# Side-chain swaps in a nanobody against the cyclin-dependent kinases regulatory subunit

The target was the cyclin-dependent kinases regulatory subunit from Bilateria.

Target sequence: MSKDIYYSDKYYDEQFEYRHVVLPKELVKMVPKTHLMTEAEWRSIGVQQSRGWIHYMIHKPEPHILLFRRPKTD

Starting nanobody, numbered sequentially along the chain: QVQLQESGGGLVQAGGSLRLSCAASGRISDSDAMGWFRQAPGKEREFVTAIIWGTGATNYADSVKGRFTISRDNAKNTAYLQMNSLKPEDTAVYYCAGGSLLGLRSPERYPYWGQGTQVTVSS

Folding the sequences together gives this model.
């Protein structure tokens, strides 16, 4: 569906694994512009992913793209 | 508009190494992905690797993990693909792609593409 949330493949540096999540543009209004979301907040928008993901940066040119990272697990 | 130019392709013996470059003419955003894809004759274009420009975080296809390394030089606006332990099945035209955070493994999500550079690995 055109309203589906897109979950990117993961990408990695030495310390973190990363993922971005693309919201349908109609959901952009639900993304806070002034703070990074807690787990409860991004789950309330409809993002479904495992625990431990941190919304670590706001991508201002495209605010419907949510940037996540978490410490790597071996 | 960003234009991409690959270089460094050529003929190499199996087990050898080759380094490809992808020079970009234009600004690459810190959040953009830059990637390498390849296409062998009669086959679909295949993902090789991608790097997120700002973080340097990477994703590799399983078939090249451990042998290929992507890197970038922000000052030269250039991405590199170091290919070691080359095999005949690595023979393909290698394409550089870029310009979208959404790109990664998804070729349809990249707005900018180079012309391709031939890599031939002889047995």
């Amino acid at each position: 569906m055109s309203k589906d949330i897109y979950y990117s493949d993961k990408y990695y540096d030495e310390q973190f694994e990363y993922r971005h999540v693309v919201l349908p543009k109609e959901l952009v209004k639900m993304v806070p512009k002034t703070h990074l979301m807690t787990e409860a907040e991004w789950r309330s928008i409809g993002v479904q992913q495992s625990r431990g993901w941190i919304h670590y940066m706001i991508h201002k040119p495209e605010p419907h793209i949510l940037l996540f990272r978490r410490p790597k697990t071996d | 508009q960003v234009q991409l130019q690959e270089s460094g392709g050529g003929l190499v013996q199996a087990g050898g190494s080759l380094r490809l470059s992808c020079a970009a003419s234009g600004r690459i955003s810190d959040s953009d992905a830059m990637g390498w894809f390849r296409q062998a004759p009669g086959k679909e274009r295949e993902f090789v690797t991608a790097i997120i420009w700002g973080t340097g975080a990477t994703n590799y296809a399983d078939s090249v993990k451990g042998r290929f390394t992507i890197s970038r030089d922000n000052a030269k606006n250039t991405a590199y693909l170091q290919m070691n332990s080359l095999k005949p099945e690595d023979t393909a035209v290698y394409y550089c792609a870029g310009g979208s955070l959404l790109g990664l493994r998804s070729p349809e999500r990249y707005p900018y593409w180079g012309q391709g550079t031939q890599v031939t690995v002889s047995s």

All structures and binding effects described here were computed rather than measured.

## R109W

Predicted affinity was lower with R109W than for the starting nanobody, which remained the parent sequence. Arg109, in the binder's CDR3, had made no lasting contact with the target, yet with tryptophan there the complex could not be modelled reliably. The contacts did not explain the loss.

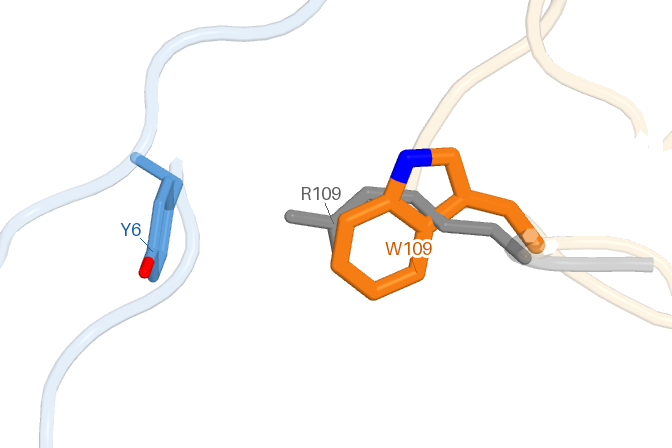
R109W near target Tyr6, with the old side chain in gray, the new one in orange and the target's residues in blue. These views use one predicted model apiece and draw its polar contacts as dashes; some don't hold up in repeat predictions, and the text doesn't count them.

## R109A

The R109A variant was also expected to be a weaker binder and was dropped. Again no dependable binding arrangement emerged. Since a large and a small replacement both fared poorly, the binder's Arg109 may have mattered indirectly, perhaps by supporting the shape of CDR3.

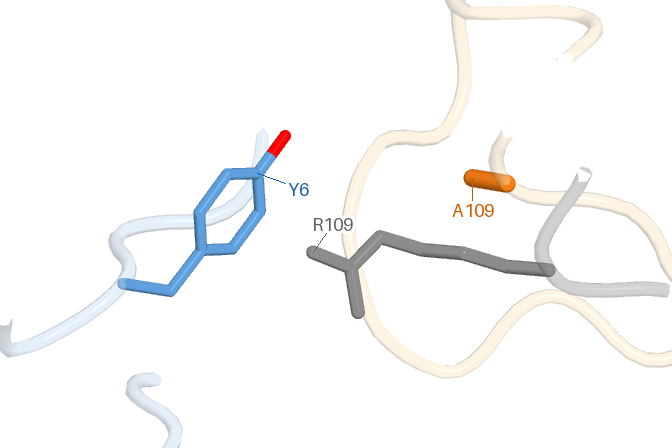
R109A near target Tyr6.

## T55I+G103Y+L104I

With T55I+G103Y+L104I, predicted affinity rose, and this variant became the parent sequence. In CDR2, Thr55 had rested against target Tyr18, whereas the more hydrophobic Ile55 reached both Tyr18 and Tyr11. In CDR3, Tyr103 brushed target Tyr6, Tyr7 and Asp9, where glycine had made no stable contact. Ile104 kept leucine's contact with target Tyr11 and added packing and a backbone hydrogen bond with Asp9.

The nanobody also settled differently on the target, and its Arg105 lost a salt bridge to target Asp9. Broader coverage of the tyrosines may have outweighed that loss, but no single swap could be credited.

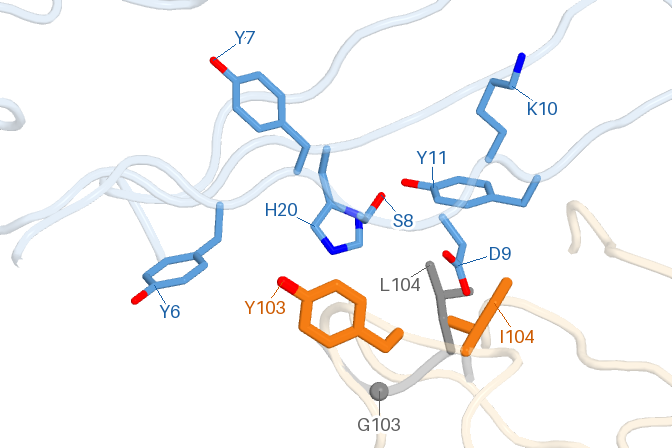
L104I and G103Y beside target residues Tyr6 through Tyr11 and His20.

## G56S+L101F

G56S+L101F was expected to be a stronger binder, and both swaps were carried forward. Ser56 in CDR2 grazed target Tyr12, which glycine had not engaged. In CDR3, Leu101 had lain against target His20 and Ile65, with a backbone hydrogen bond to His20. Phe101 lacked that bond and lay against His20 and Leu67, while the binder's Leu102 moved from target Val22 to Ile65.

A flat aromatic ring plausibly suited these histidine and aliphatic side chains on the target's strands, although its effect was not separated from the serine's.

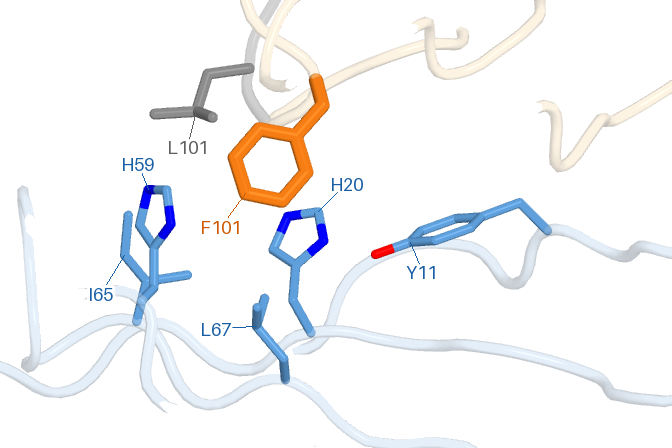
L101F among target Tyr11, His20, His59, Ile65 and Leu67, with the old binder laid onto the new pose.

## L102I

The single CDR3 swap L102I raised predicted affinity and entered the parent sequence. Isoleucine kept leucine's backbone hydrogen bond to target His20 and its contact with Ile65, but no longer packed against His20. Elsewhere, binder Arg105 regained its salt bridge with target Asp9, while binder Ile104 eased away from target Tyr11. Isoleucine branches closer to the backbone than leucine, which restricts its conformations and may have steadied the loop.

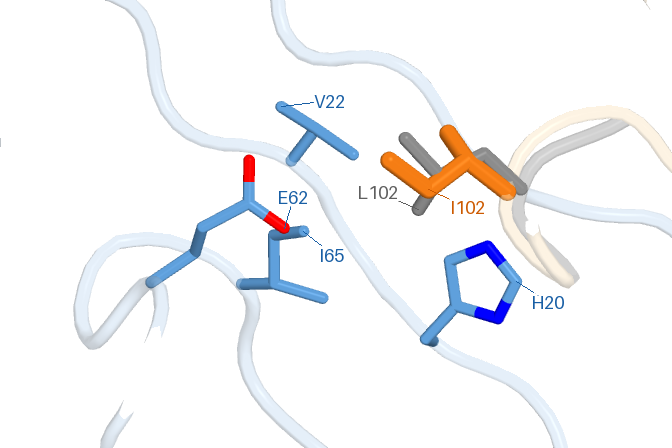
L102I beside target His20, Val22, Glu62 and Ile65.

## I102N

Predicted affinity fell with I102N, so isoleucine stayed. Asn102 formed a hydrogen bond to target His20 and a backbone hydrogen bond to Tyr6, but gave up the contact with Ile65. The binder's Phe101 picked up target Ile65 and left His59. A polar amide was probably a poor substitute beside a hydrophobic strand residue, since new hydrogen bonds must repay the cost of shedding water.

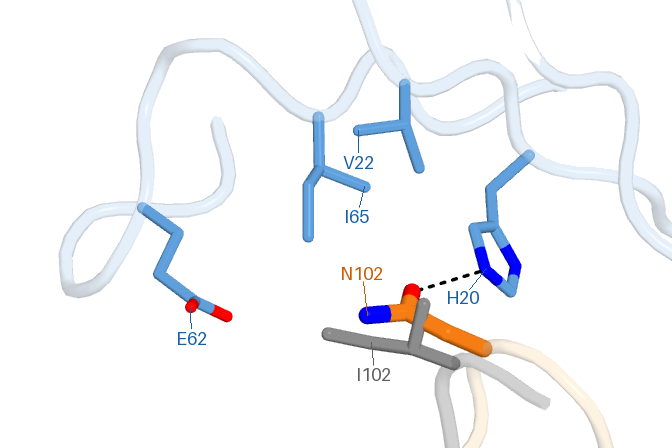
I102N with target His20, Val22, Glu62 and Ile65.

## F101M+Y103D

F101M+Y103D was expected to be a much weaker binder and was set aside. In the parent sequence, Phe101 spanned target His20, His59 and Leu67, and Tyr103 leaned on target Tyr6. Met101 missed His59, and Asp103 only skimmed Tyr6. Losing either ring could have been costly, as could bringing a negative charge toward the target loop that carries Asp9.

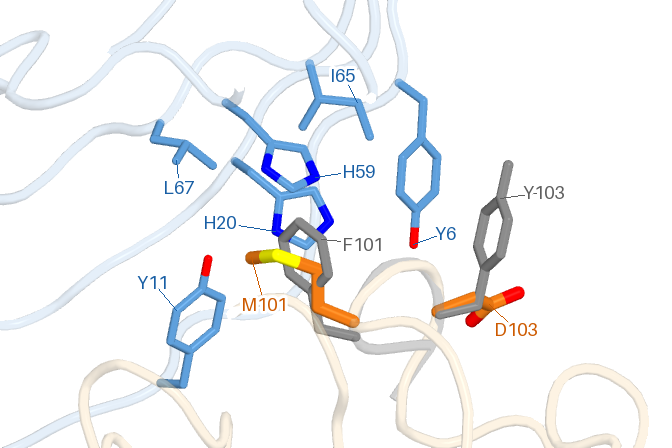
F101M and Y103D with target Tyr6, Tyr11, His20, His59, Ile65 and Leu67.

## I102M

For I102M, predicted affinity was lower, and the parent sequence was kept. Met102 retained the backbone hydrogen bond to target His20 and touched Val22 as well as Ile65. The binder's Phe101 and Ile104 also gained contacts, with target Ile65 and Tyr11 respectively. The contacts therefore did not account for the result, though methionine's flexibility may have made it costlier to hold in place.

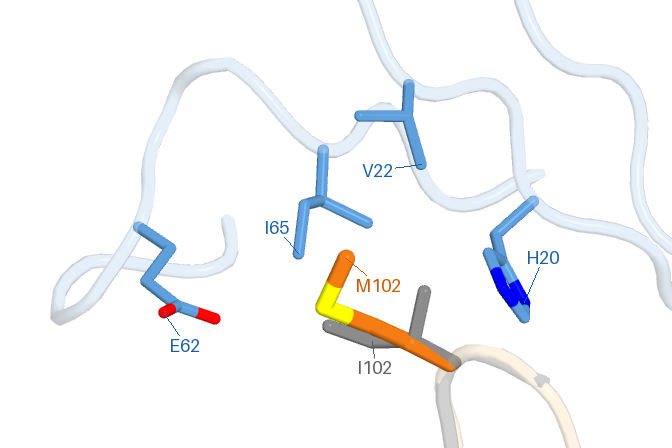
I102M next to target His20, Val22, Glu62 and Ile65.

## I55V+I102L

Combining I55V+I102L lowered predicted affinity sharply, and neither swap was kept. The shorter Val55 held on to target Tyr18 but lost Tyr11. Leu102 made the same contacts as isoleucine, with target His20 and Ile65. Leucine had already been the less favored of the two, so the drop may have reflected that preference together with poorer reach in CDR2.

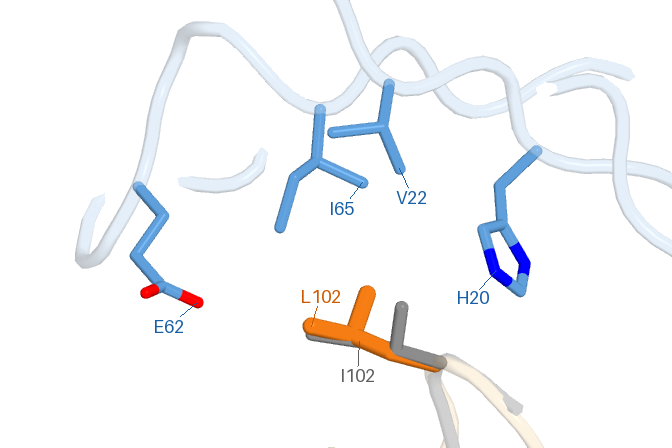
I102L alongside target His20, Val22, Glu62 and Ile65.

## F101D+I102V+Y103Q

The triple variant F101D+I102V+Y103Q was expected to be a far weaker binder and was discarded. Its placement on the target was too uncertain to assign contacts. The original CDR3 residues had together covered target His20, His59, Leu67, Ile65 and Tyr6. Replacing them with a charged, a smaller and a polar side chain presumably removed too much nonpolar surface.

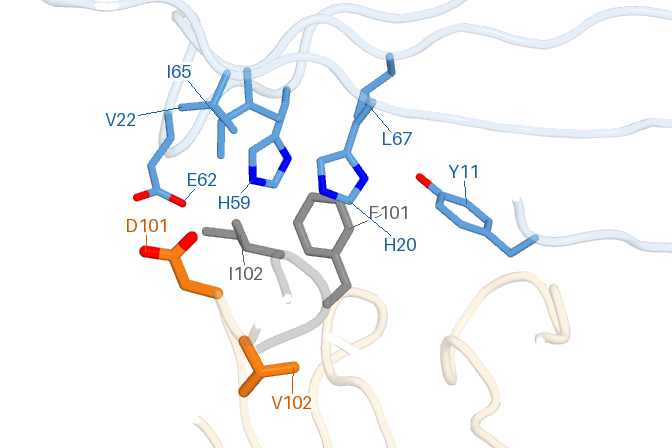
F101D and I102V, laid onto the earlier design's pose, near target Tyr11, His20, Val22, His59, Glu62, Ile65 and Leu67.

## T58K

T58K left predicted affinity about the same, and threonine was retained. This CDR2 position formed a backbone-to-backbone hydrogen bond with target Tyr12 with either residue. Lysine lost threonine's additional hydrogen bond to the Tyr12 backbone, while binder Phe101 gained contact with target Ile65. The tolerance made sense if the main chain supplied the important interaction.

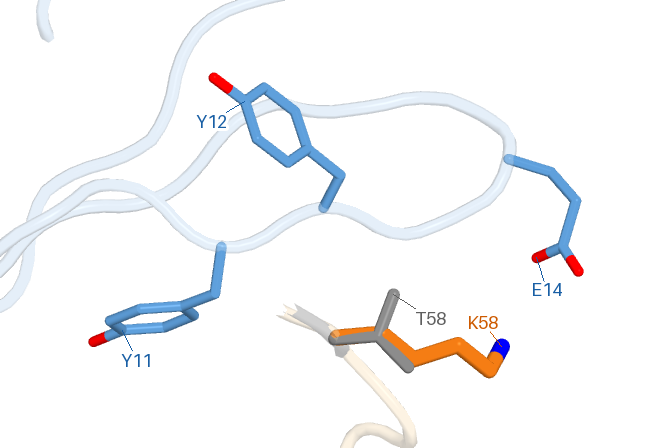
T58K near target Tyr11, Tyr12 and Glu14.

## I55F+Y103M

Predicted affinity was much lower for I55F+Y103M, which was not carried forward. Phe55 met target Met57 instead of Tyr11 and Tyr18, suggesting that the ring did not fit where isoleucine had. Met103 still lay against target Tyr6. Elsewhere, binder Phe101 traded target His59 for Ile65, and binder Ile102 lost its backbone hydrogen bond to target His20. Both loops were disturbed, so the blame could not be assigned to one swap.

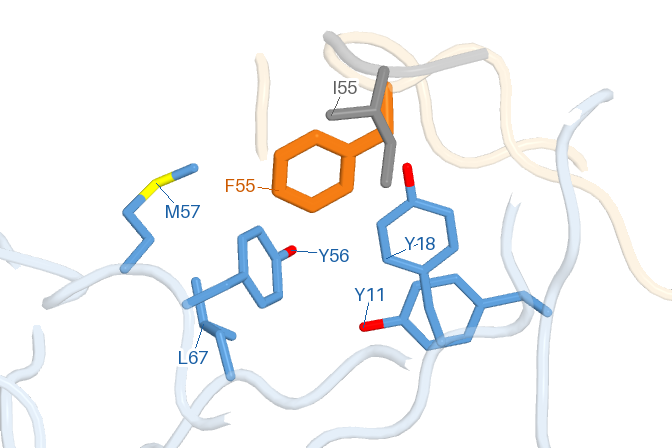
I55F among target Tyr11, Tyr18, Tyr56, Met57 and Leu67.

## A57V

A57V alone was expected to be a much weaker binder, so alanine stayed. Ala57 in CDR2 nestled among target Tyr11, Tyr12 and Tyr18. Valine touched all three plus Asp13, but the binder's Ile55 lost its hold on both target Tyr11 and Tyr18. The two extra methyl groups probably crowded a snug site and pushed the neighboring side chain away.

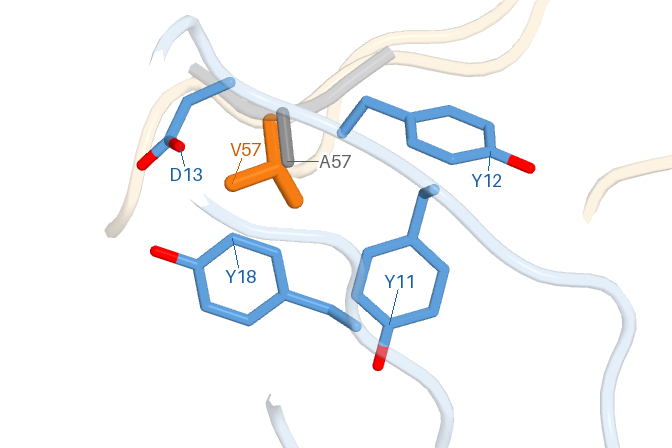
A57V among target Tyr11, Tyr12, Asp13 and Tyr18.

## S31K+N59D+R105W

With S31K+N59D+R105W, predicted affinity dropped steeply, and the parent sequence stood. No trustworthy model of the complex was obtained. Beforehand, Ser31 in CDR1 had lightly touched target His59, Asn59 in CDR2 had hydrogen-bonded to the backbone of target Lys10, and Arg105 in CDR3 had paired with target Asp9.

Tryptophan cannot form that salt bridge, and aspartate lacks asparagine's hydrogen-bond donor. Either could have mattered, as could the added lysine.

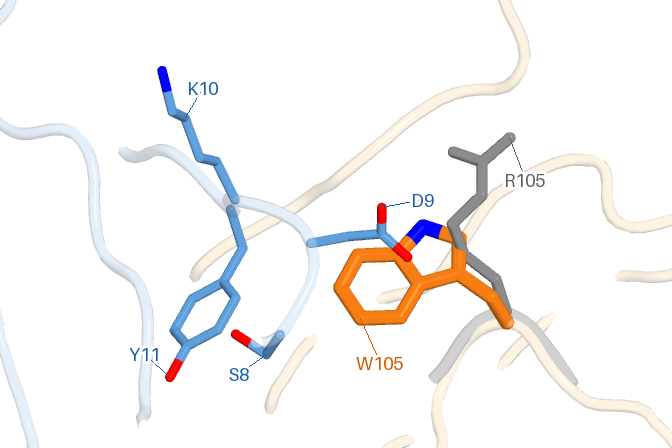
R105W, laid onto the earlier design's pose, beside target Ser8, Asp9, Lys10 and Tyr11.

## S31N

Predicted affinity was essentially unchanged by S31N, and the swap was not adopted. Like serine, Asn31 made only glancing contact with target His59, and it also brushed Pro61. This CDR1 position seemed to lie at the rim of the interface, where either small polar residue would do.

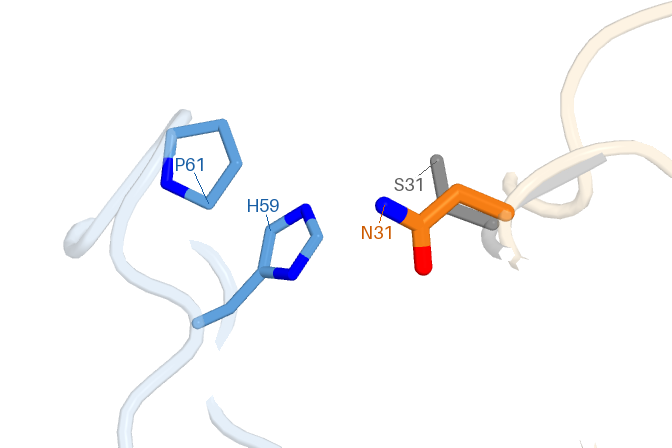
S31N near target His59 and Pro61.

## I104W

The I104W variant was expected to be a stronger binder and became the parent sequence. By this stage, the binder's Ile104 was only grazing target Tyr11. Tryptophan lay against both Tyr11 and Asp9, while binder Arg105 stopped packing against Asp9 but kept the salt bridge. The broad indole ring probably filled space along this target loop that isoleucine had left open.

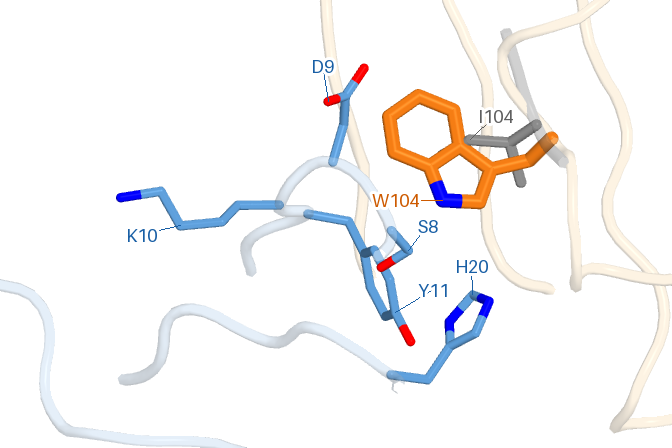
I104W beside target Ser8, Asp9, Lys10, Tyr11 and His20.

## W104S

W104S made predicted affinity far lower, so tryptophan was kept. Ser104 found no consistent partner, and the nanobody repositioned. Its Tyr103 left target Tyr6 for Asp9 and Tyr11, the residues that tryptophan had covered. Binder Ile102 lost both target His20 and Ile65, and binder Phe101 took up Ile65. A large side chain at 104 thus appeared to help hold the rest of CDR3 in position.

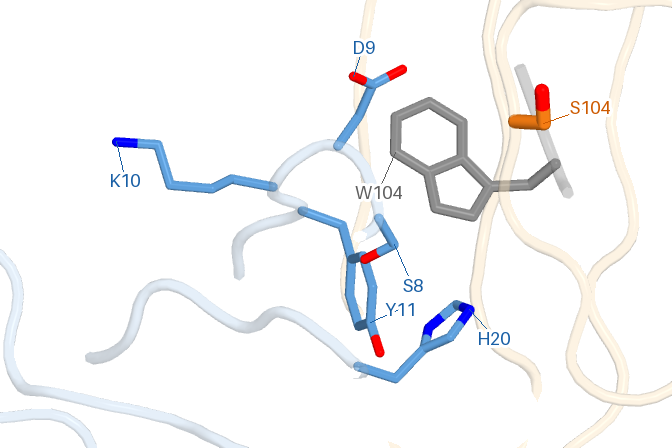
W104S with target Ser8, Asp9, Lys10, Tyr11 and His20.

## I55T+F101D

I55T+F101D was expected to be a much weaker binder and was not kept. The model could not place it with any certainty. Ile55 had bridged target Tyr11 and Tyr18, and Phe101 had covered target His20, His59 and Leu67. Threonine at 55 had been compatible with a modelled interface in the starting nanobody, whereas both variants carrying Asp101 lacked a reliable one. Burying that charge was the likelier problem, although it was never tested alone.

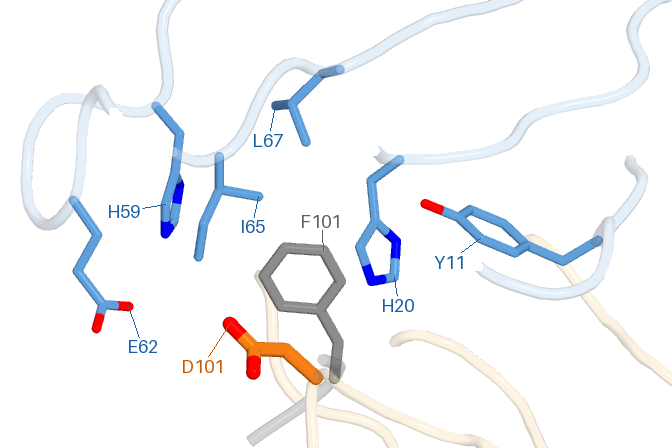
F101D, laid onto the earlier design's pose, near target Tyr11, His20, His59, Glu62, Ile65 and Leu67.

## The final design

The best design overall was the I104W variant, which differed from the start by T55I+G56S+L101F+L102I+G103Y+L104W. Its predicted affinity was far higher than the starting nanobody's, and its interface was modelled with confidence.

Final sequence: QVQLQESGGGLVQAGGSLRLSCAASGRISDSDAMGWFRQAPGKEREFVTAIIWGISATNYADSVKGRFTISRDNAKNTAYLQMNSLKPEDTAVYYCAGGSFIYWRSPERYPYWGQGTQVTVSS

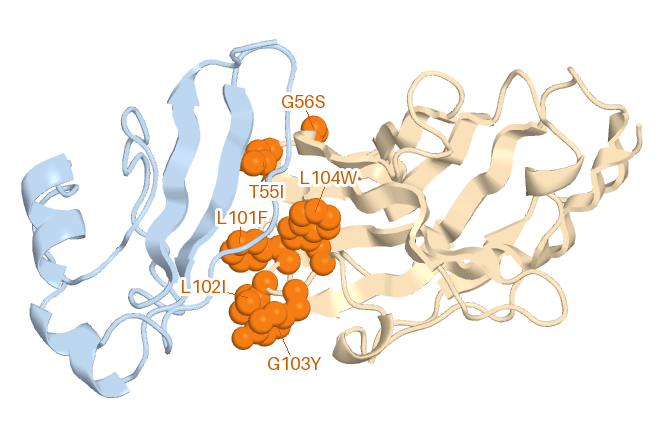
The whole final complex, with the target in pale blue, the binder in pale orange and the side chains that differ from the start as orange spheres.

## What this target wants from a binder

The predictions favored close nonpolar packing from CDR2 and CDR3. In CDR2, binder Ile52, Ile55 and Ala57 gathered around target Tyr11, with the latter two also meeting Tyr18. Position 57 did better with alanine than valine, and position 55 seemed best filled by isoleucine, although its alternatives came only alongside other swaps. Binder Thr58 and Asn59 added hydrogen bonds to the backbone of target Tyr12 and Lys10.

In CDR3, the clearest predicted preferences were isoleucine at 102, against target Ile65 and backbone-bonded to His20, and tryptophan at 104, over target Asp9 and Tyr11. Combined swaps also pointed to aromatic rings at 101, facing target His20, His59 and Leu67, and at 103, facing target Tyr6. Binder Arg105 supplied a positive partner for target Asp9, while binder positions 31 and 58 each tolerated a single swap.

The predictions argued against extra bulk at binder position 57, a polar or more flexible residue at 102, a small one at 104 and, less directly, aspartate at 101 or 103. They also favored leaving the binder's Arg109 alone, even though it made no lasting contact with the target.